The target is an RNA polymerase sigma-70 region 4 domain-containing protein from Bacillaceae.

Target sequence: MVQGTMSAFEYFVKQLDYQVQTLEMILSMKEEGKSVEEISEFVGVSPTEVNKARPKHLEVAKEDLNRYQRRLKRGL

Starting antibody Fv, numbered sequentially along each chain: VH: EVQLQQSGAELVRPGALVKLSCKASGFTVSLVAIHWVKQRPEQGLELIGWIKPALGQIIYDPKFQDKASITADTSSNTAYLQLSSLTSEDTAVYYCARYQRGSLAYWGQGTTLTVSS VL: DIKMTQSPSSMSASLGESVTITCKASRDVSDNLSWYQQKPWKSPKTLIYYADNLADGVPSRFSGSGSGQDYSLTISSLESDDTATYYCLQLVSFLGTFGSGTKLELK

Backbone model:
Amino acid sequence: MVQGTMSAFEYFVKQLDYQVQTLEMILSMKEEGKSVEEISEFVGVSPTEVNKARPKHLEVAKEDLNRYQRRLKRGL
Amino acid sequence: EVQLQQSGAELVRPGALVKLSCKASGFTVSLVAIHWVKQRPEQGLELIGWIKPALGQIIYDPKFQDKASITADTSSNTAYLQLSSLTSEDTAVYYCARYQRGSLAYWGQGTTLTVSS
Amino acid sequence: DIKMTQSPSSMSASLGESVTITCKASRDVSDNLSWYQQKPWKSPKTLIYYADNLADGVPSRFSGSGSGQDYSLTISSLESDDTATYYCLQLVSFLGTFGSGTKLELK
């Protein structure tokens, strides 16, 4: 299966984008007072992953995503 | 009661396109993750990809990126797997499954797809 | 991409015996591992989730153990109904990976 849809780098960037969205949802639901179990089941990640999520982690993930998106736009 | 009802068996020719359905009852498909799993005759289980409609997320195993298209329709509470450019390698049983608590907790009954020249 | 190495590929055992099936992940999956039973022409059925939690309705003679990269399913006091193929699945990455399966037959 070849270059007709998405390169390996494009696929990696999409996965990172989904990771950012997932962190945003976890942190938003924590702010709403949802339980770890509720968040875990809704988002589809373990309670451990929910407990570990911090605003700092979201900030780092967003910065990585921006860097890789700029690289993707330059045609790498 | 949670159930996933899959569409009936398909017999198709190589090069064709097929769309398999997975109708949910007892829960709202847009609020969960739905996975699609392939099992070739007498072979193991292989993850095709998944959809999380509430998050707007769809992921495919790279092997299926040019083969599979996963969608969900909230109004009919149904998830779909579309397979294109069919070959004999696509002859398999296809399952939909609902993610819950770290596992694929609920499974459809499977749809048999036969690609025959 | 996480590879799952499941062993053995097949085994035979007698009623009442205990058997252990193993799965090794190519990296830490942090207990995001589940076990499934599949009988011929049937959908898989969940046995164990989060490495060692028994799914509803599953007999207590099934148990899961392990952590990190190494996980096991133990079936004690084997019954004829346990003839099936067993699979592990990791779900820590964006894409889950099934083990290759273990076919269990009763002698």

All structures, and all judgments of whether a change helps or harms binding, are computed rather than measured.

## Step 1

With VH Lys52→Asn/Leu55→Met/Gln57→Arg, the complex is predicted to weaken greatly. In the starting CDR-H2, Lys52 hydrogen-bonds to the backbone of target Val43, Leu55 rests against target Met25 and Val43, and Gln57 lies against target Tyr18, bonding to its backbone and to target Thr22. The variant cannot be placed reliably, so its contacts are unknown. The starting design remains the parent sequence, on which the next replacements are made.

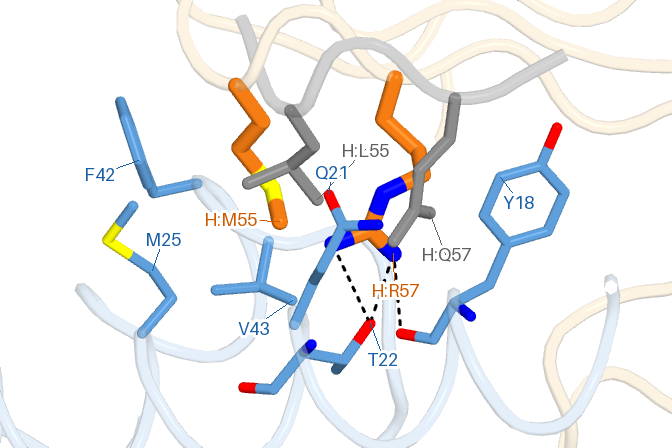
VH Gln57→Arg/Leu55→Met near target Tyr18, Thr22, Met25 and Val43, with old side chains gray, new ones orange and target residues blue. Only one of the repeated predictions is pictured each time, with dashes for its possible hydrogen bonds; some don't hold up in repeat predictions, and the text doesn't count them.

## Step 2

VH Lys52→Arg/Ile59→Met/Arg101→Ile falls far below the parent sequence in predicted binding and is dropped. Besides VH Lys52, it alters VH Ile59, which contacts target Tyr18, and VH Arg101, which grazes target Glu37 and Glu41. Keeping a positive charge at VH 52 is not enough to give this combination a dependable pose.

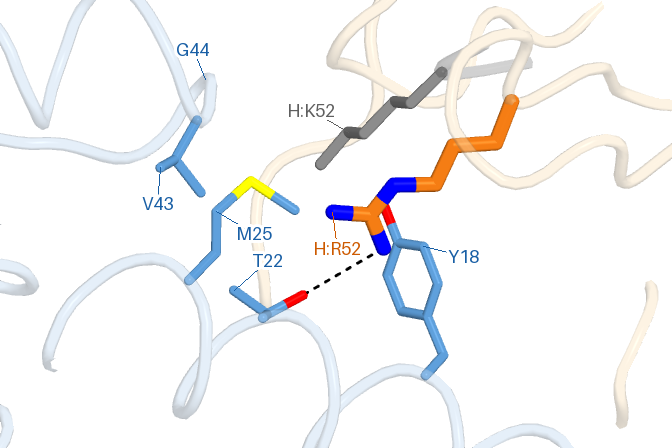
VH Lys52→Arg near target Val43 and Gly44.

## Step 3

VH Gln57→Arg with VL Val29→Ile/Ser30→Asp is expected to bind far more loosely than the parent sequence, which stays. Neither original CDR-L1 residue holds a steady contact, so suspicion falls on the long, charged arginine replacing glutamine beside target Tyr18. Without a trustworthy structure, that is only an inference.

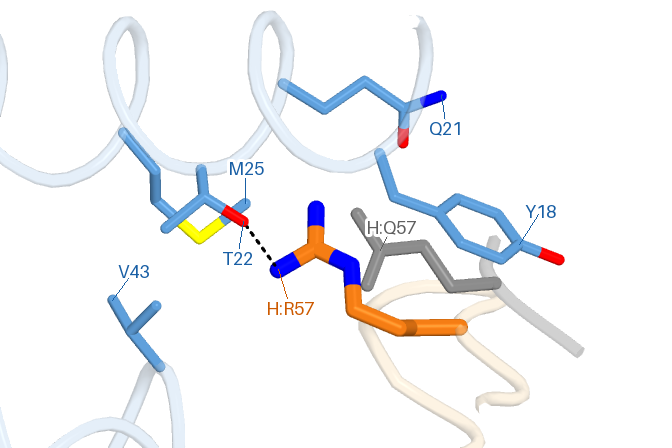
VH Gln57→Arg near target Tyr18, Gln21 and Thr22.

## Step 4

VH Gln57→Trp/Tyr99→Arg with VL Leu95→Arg gives a loss in predicted affinity and is set aside. In the parent sequence, VH Tyr99 in CDR-H3 covers target Gly44, and VL Leu95 in CDR-L3 just reaches target Tyr11. The variant adds a bulky ring and two positive charges, but its placement is too uncertain to show which matters.

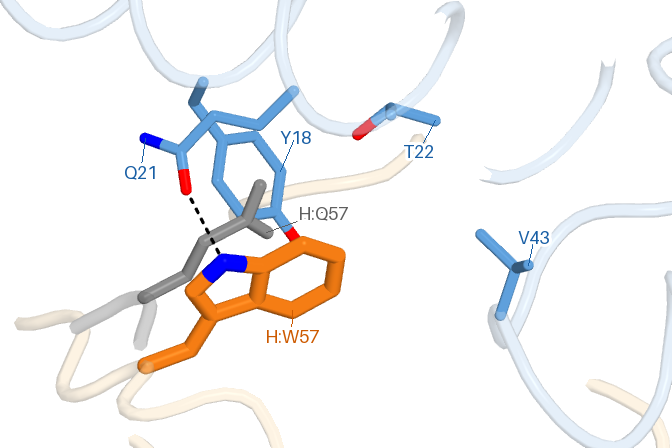
VH Gln57→Trp near target Tyr18, Gln21 and Thr22.

## Step 5

Owing to VH Lys52→Leu/Gln57→Arg/Ile58→Val, the modelled complex weakens sharply, and the parent sequence stands. No clear pose emerges. VH Ile58 bonds to target Tyr18 through its backbone, which valine could also do, whereas leucine cannot reproduce the side-chain hydrogen bond from VH Lys52 to target Val43.

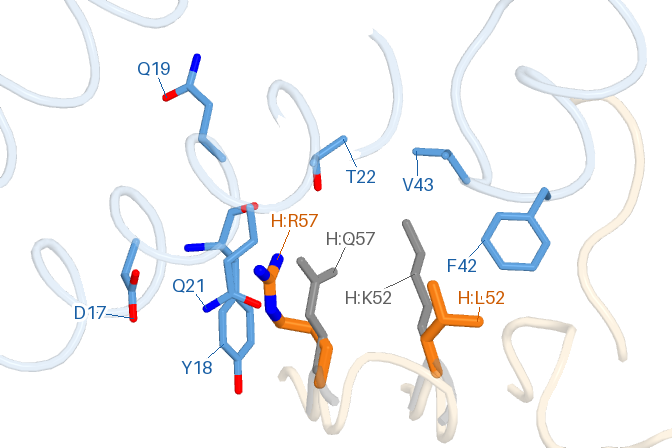
VH Lys52→Leu/Gln57→Arg, overlaid on the parent pose, near target Tyr18, Thr22 and Val43.

## Step 6

VH Lys52→Leu with VL Leu95→Arg is predicted to underperform the parent sequence by a wide margin and is discarded. The pair removes the amine that bonds to target Val43 and introduces a charge near target Tyr11. With no reliable pose, the two effects cannot be separated.

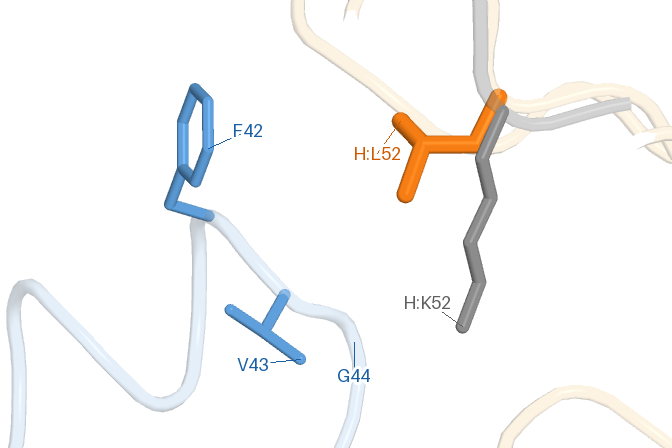
VH Lys52→Leu, overlaid on the parent pose, near target Phe42, Val43 and Gly44.

## Step 7

VL Asn32→Asp/Tyr50→Trp/Phe94→His is expected to bind more loosely and is not kept. In the parent sequence, VL Asn32 brushes target Ser46, VL Tyr50 lies against target Ser46 and Pro47, and VL Phe94 meets target Gln15 and Tyr18. Enlarging one ring and making the other more polar may disturb this fit, although the new contacts are unresolved.

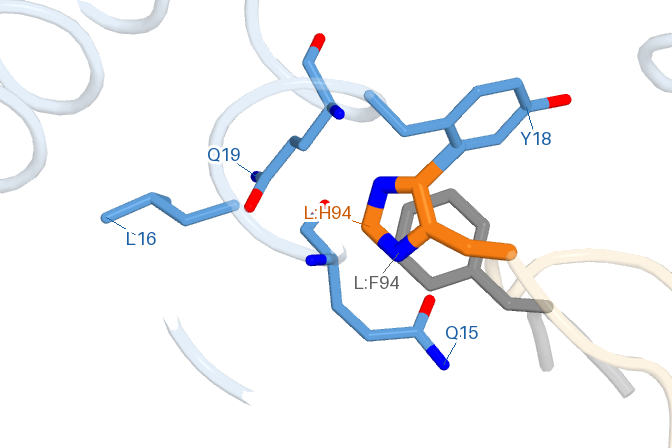
VL Phe94→His near target Gln15 and Tyr18.

## Step 8

VH Tyr99→Leu/Arg101→Ser with VL Tyr50→Phe shows a large loss in computed affinity and is dropped. It removes the ring over target Gly44, the positive charge near target Glu37 and Glu41, and the hydroxyl of VL Tyr50. Any of these could contribute, and the variant yields no firm structure to inspect.

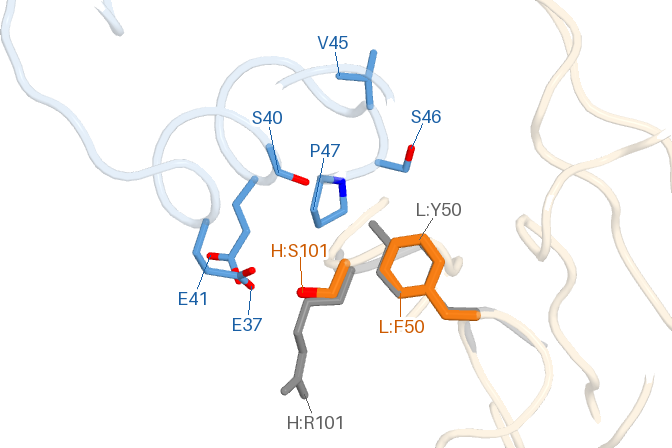
VL Tyr50→Phe and VH Arg101→Ser, overlaid on the parent pose, near target Glu37, Glu41, Ser46 and Pro47.

## Step 9

With VH Ile58→Leu/Tyr99→Arg and VL Asp52→Asn, the complex is predicted to weaken, so the parent sequence stays. VH 58 loses its backbone bond to target Tyr18 and only grazes target Lys14. VH Arg99 skims target Tyr18 and Gly44, while VL 52 has no lasting contact in either form.

The antibody also shifts. VL Asp28 gains a salt bridge to target Lys52, and VL Ser30 bonds to target Ser46 and Lys52. These gains apparently fail to offset the losses, which include CDR-H2 contacts with target Phe42, Val43 and the Tyr18 backbone.

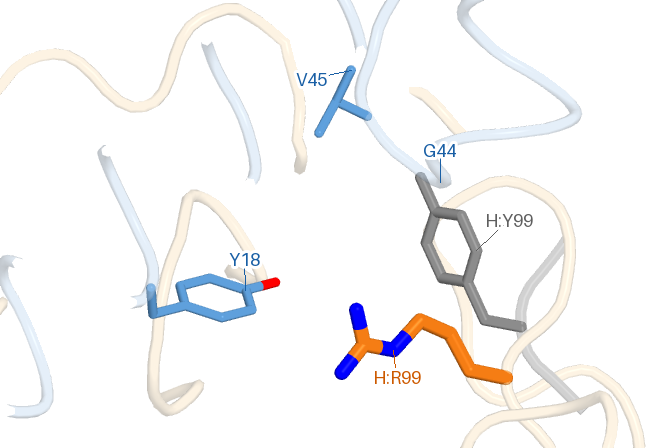
VH Tyr99→Arg near target Tyr18, Gly44 and Val45.

## Step 10

VH Leu55→Phe with VL Phe94→Asn trails far behind the parent sequence in predicted binding and is discarded. Phenylalanine may crowd target Met25 and Val43, while asparagine gives up the aromatic surface against target Gln15 and Tyr18. Both readings are tentative because the pose is uncertain.

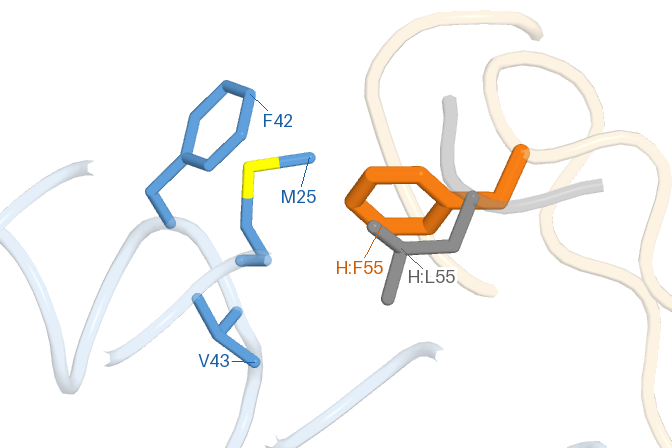
VH Leu55→Phe near target Met25, Phe42 and Val43.

## Step 11

VH Gln57→Leu with VL Val92→Gly is expected to bind more tightly and becomes the parent sequence. VH Leu57 gives up glutamine's hydrogen bonds but stays against target Tyr18, whose ring suits a nonpolar neighbor. VL 92 makes no steady contact before or after, though glycine might let CDR-L3 adjust.

The pose shifts, and CDR-H2 loses contacts with target Met25, Phe42 and the Val43 backbone. In exchange, VH Tyr99 bonds to the backbone of target Gly44, VL Asp28 forms a salt bridge with target Lys52, and the VL Ser30 backbone bonds to target Ser46. The benefit may come from this repositioning, and neither replacement can be credited alone.

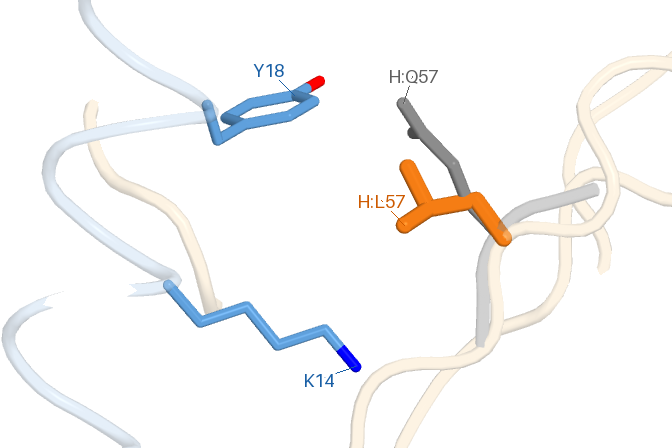
VH Gln57→Leu near target Lys14 and Tyr18, with the earlier binder overlaid on the new pose.

## Step 12

VH Leu57→Trp with VL Arg27→Gly/Tyr50→Ser brings a large loss in predicted affinity and is not kept. Tryptophan reaches beyond target Tyr18 to Gln21 and Thr22, hydrogen-bonding to Gln21. Serine, however, loses the hold of VL Tyr50 on target Val45, Ser46 and Pro47, including a bond to the Val45 backbone. VL 27 stays out of steady contact.

The antibody moves, regaining contacts with target Phe42 and Val43 but losing those of VH Trp50 with target Tyr18 and of VH Ile58 and Ile59 with target Lys14. A residue can gain contacts while the whole interface suffers.

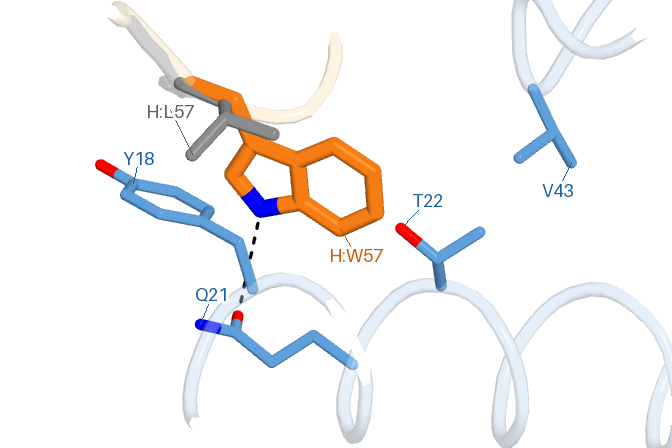
VH Leu57→Trp near target Tyr18, Gln21 and Thr22, with the earlier binder overlaid on the new pose.

## Step 13

Owing to VH Ile58→Asp with VL Arg27→Thr, the modelled complex weakens greatly, and the parent sequence stands. The backbone bond from VH 58 to target Lys14 fades to a marginal touch, and VH Gln65 loses its bond to the backbone of target Met6. VL 27 still has no stable partner. Aspartate forms no salt bridge with the nearby lysine and may instead unsettle this stretch of VH backbone.

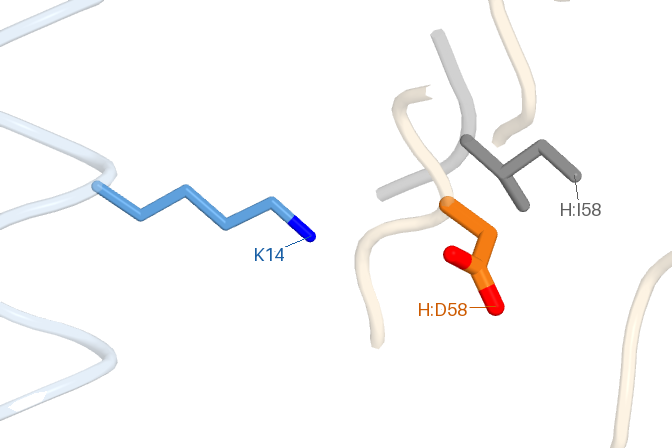
VH Ile58→Asp near target Lys14.

## Step 14

VH Tyr99→Arg with VL Asp52→Lys/Leu95→Asn outperforms the parent sequence in predicted binding and takes its place. VH Arg99 loses tyrosine's packing but keeps a hydrogen bond to the backbone of target Gly44. VL Asn95 turns a faint contact with target Tyr11 into a hydrogen bond, while VL 52 remains without a steady contact.

The same VH arginine appears in the losses of steps 4 and 9. Its value may depend on the pose, or its companions may supply this gain.

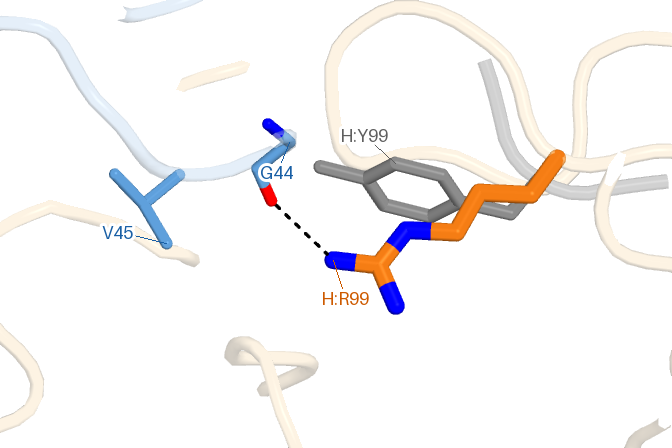
VH Tyr99→Arg near target Gly44 and Val45.

## Step 15

VH Leu57→Ile with VL Asn32→Ile/Tyr50→Asn is expected to bind far more loosely and is dropped. VL Asn32 now bonds to target Glu49 and the Ser46 backbone, which an isoleucine side chain cannot do. The variant also removes the ring against target Val45 to Pro47 and changes the branching beside target Tyr18. These are plausible costs, but no dependable pose confirms them.

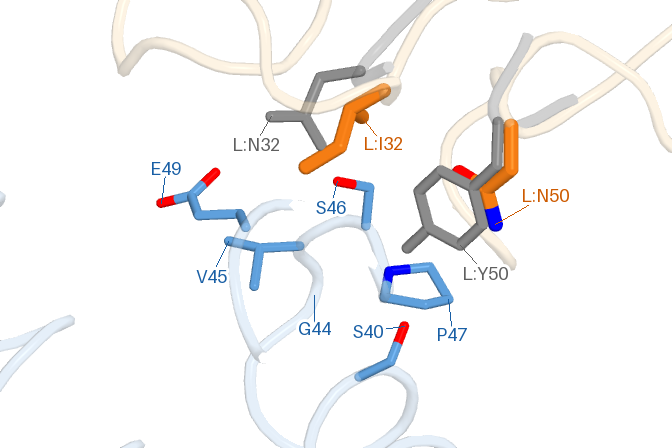
VL Asn32→Ile/Tyr50→Asn, overlaid on the parent pose, near target Val45, Ser46, Pro47 and Glu49.

## Step 16

VH Leu55→Lys with VL Ser93→Gly/Asn95→Arg gives a gain in predicted affinity and is carried forward. VH 55 goes from no steady contact to brushing target Met25. VL Gly93 loses serine's packing and backbone bond with target Tyr18, keeping only a light touch. VL Arg95 trades a hydrogen bond for packing against target Tyr11. Arginine often lies favorably along aromatic rings, but these contacts do not clearly explain the gain.

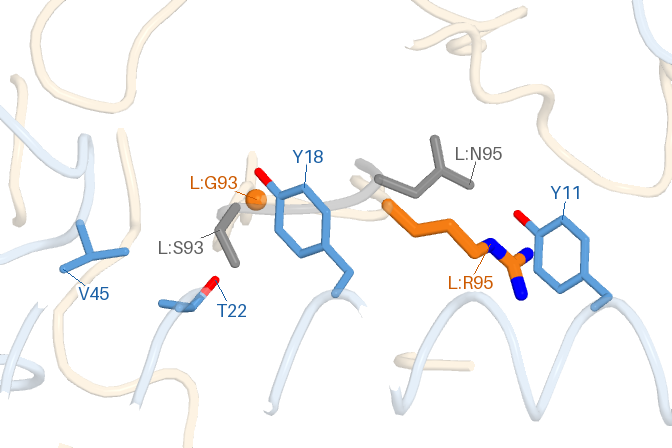
VL Ser93→Gly/Asn95→Arg near target Tyr11 and Tyr18.

## The resulting design

The best design, from step 16, is predicted to bind far better than the start. It carries VH Leu55→Lys/Gln57→Leu/Tyr99→Arg and VL Asp52→Lys/Val92→Gly/Ser93→Gly/Leu95→Arg.

Final sequence: VH: EVQLQQSGAELVRPGALVKLSCKASGFTVSLVAIHWVKQRPEQGLELIGWIKPAKGLIIYDPKFQDKASITADTSSNTAYLQLSSLTSEDTAVYYCARRQRGSLAYWGQGTTLTVSS VL: DIKMTQSPSSMSASLGESVTITCKASRDVSDNLSWYQQKPWKSPKTLIYYAKNLADGVPSRFSGSGSGQDYSLTISSLESDDTATYYCLQLGGFRGTFGSGTKLELK

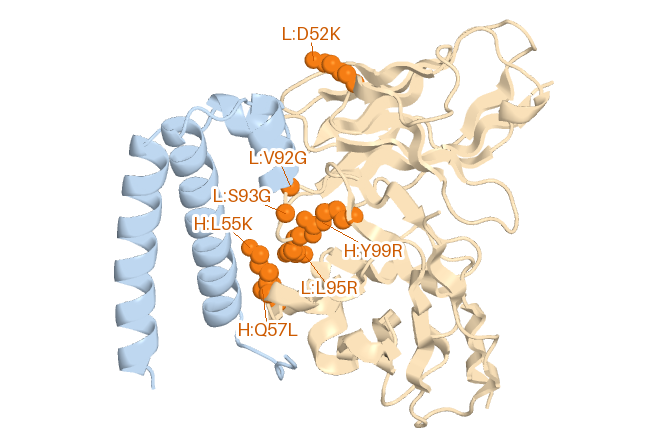
The final complex, with the target pale blue, the binder pale orange and side chains that differ from the start as orange spheres.

Along the target helix bearing Tyr11, Lys14, Gln15 and Tyr18, the predictions favor aromatic and aliphatic packing. VH Trp50 and Leu57 meet target Tyr18, VH Ile59 meets target Lys14, VH Pro62 and VL Arg95 meet target Tyr11, and VL Phe94 spans this face. The backbones of VH Ile58 and Tyr60 bond to target Lys14 and Tyr11, and VH Asp66 bonds to target Thr5.

From target Val45 to Lys52, they favor short polar or acidic side chains alongside a tyrosine. VL Asp28 pairs with target Lys52, VL Ser30, Asp31 and Asn32 hydrogen-bond across target Ser46, Thr48, Glu49 and Lys52, and VL Tyr50 covers target Val45 to Pro47.

They disfavor combinations that replace VL Tyr50 or Phe94, or that put arginine or tryptophan at VH 57, aspartate at VH 58 or isoleucine at VL 32. Every step changes several residues, so these preferences are inferred, and a replacement that fares poorly in one combination may merit another try once the pose changes.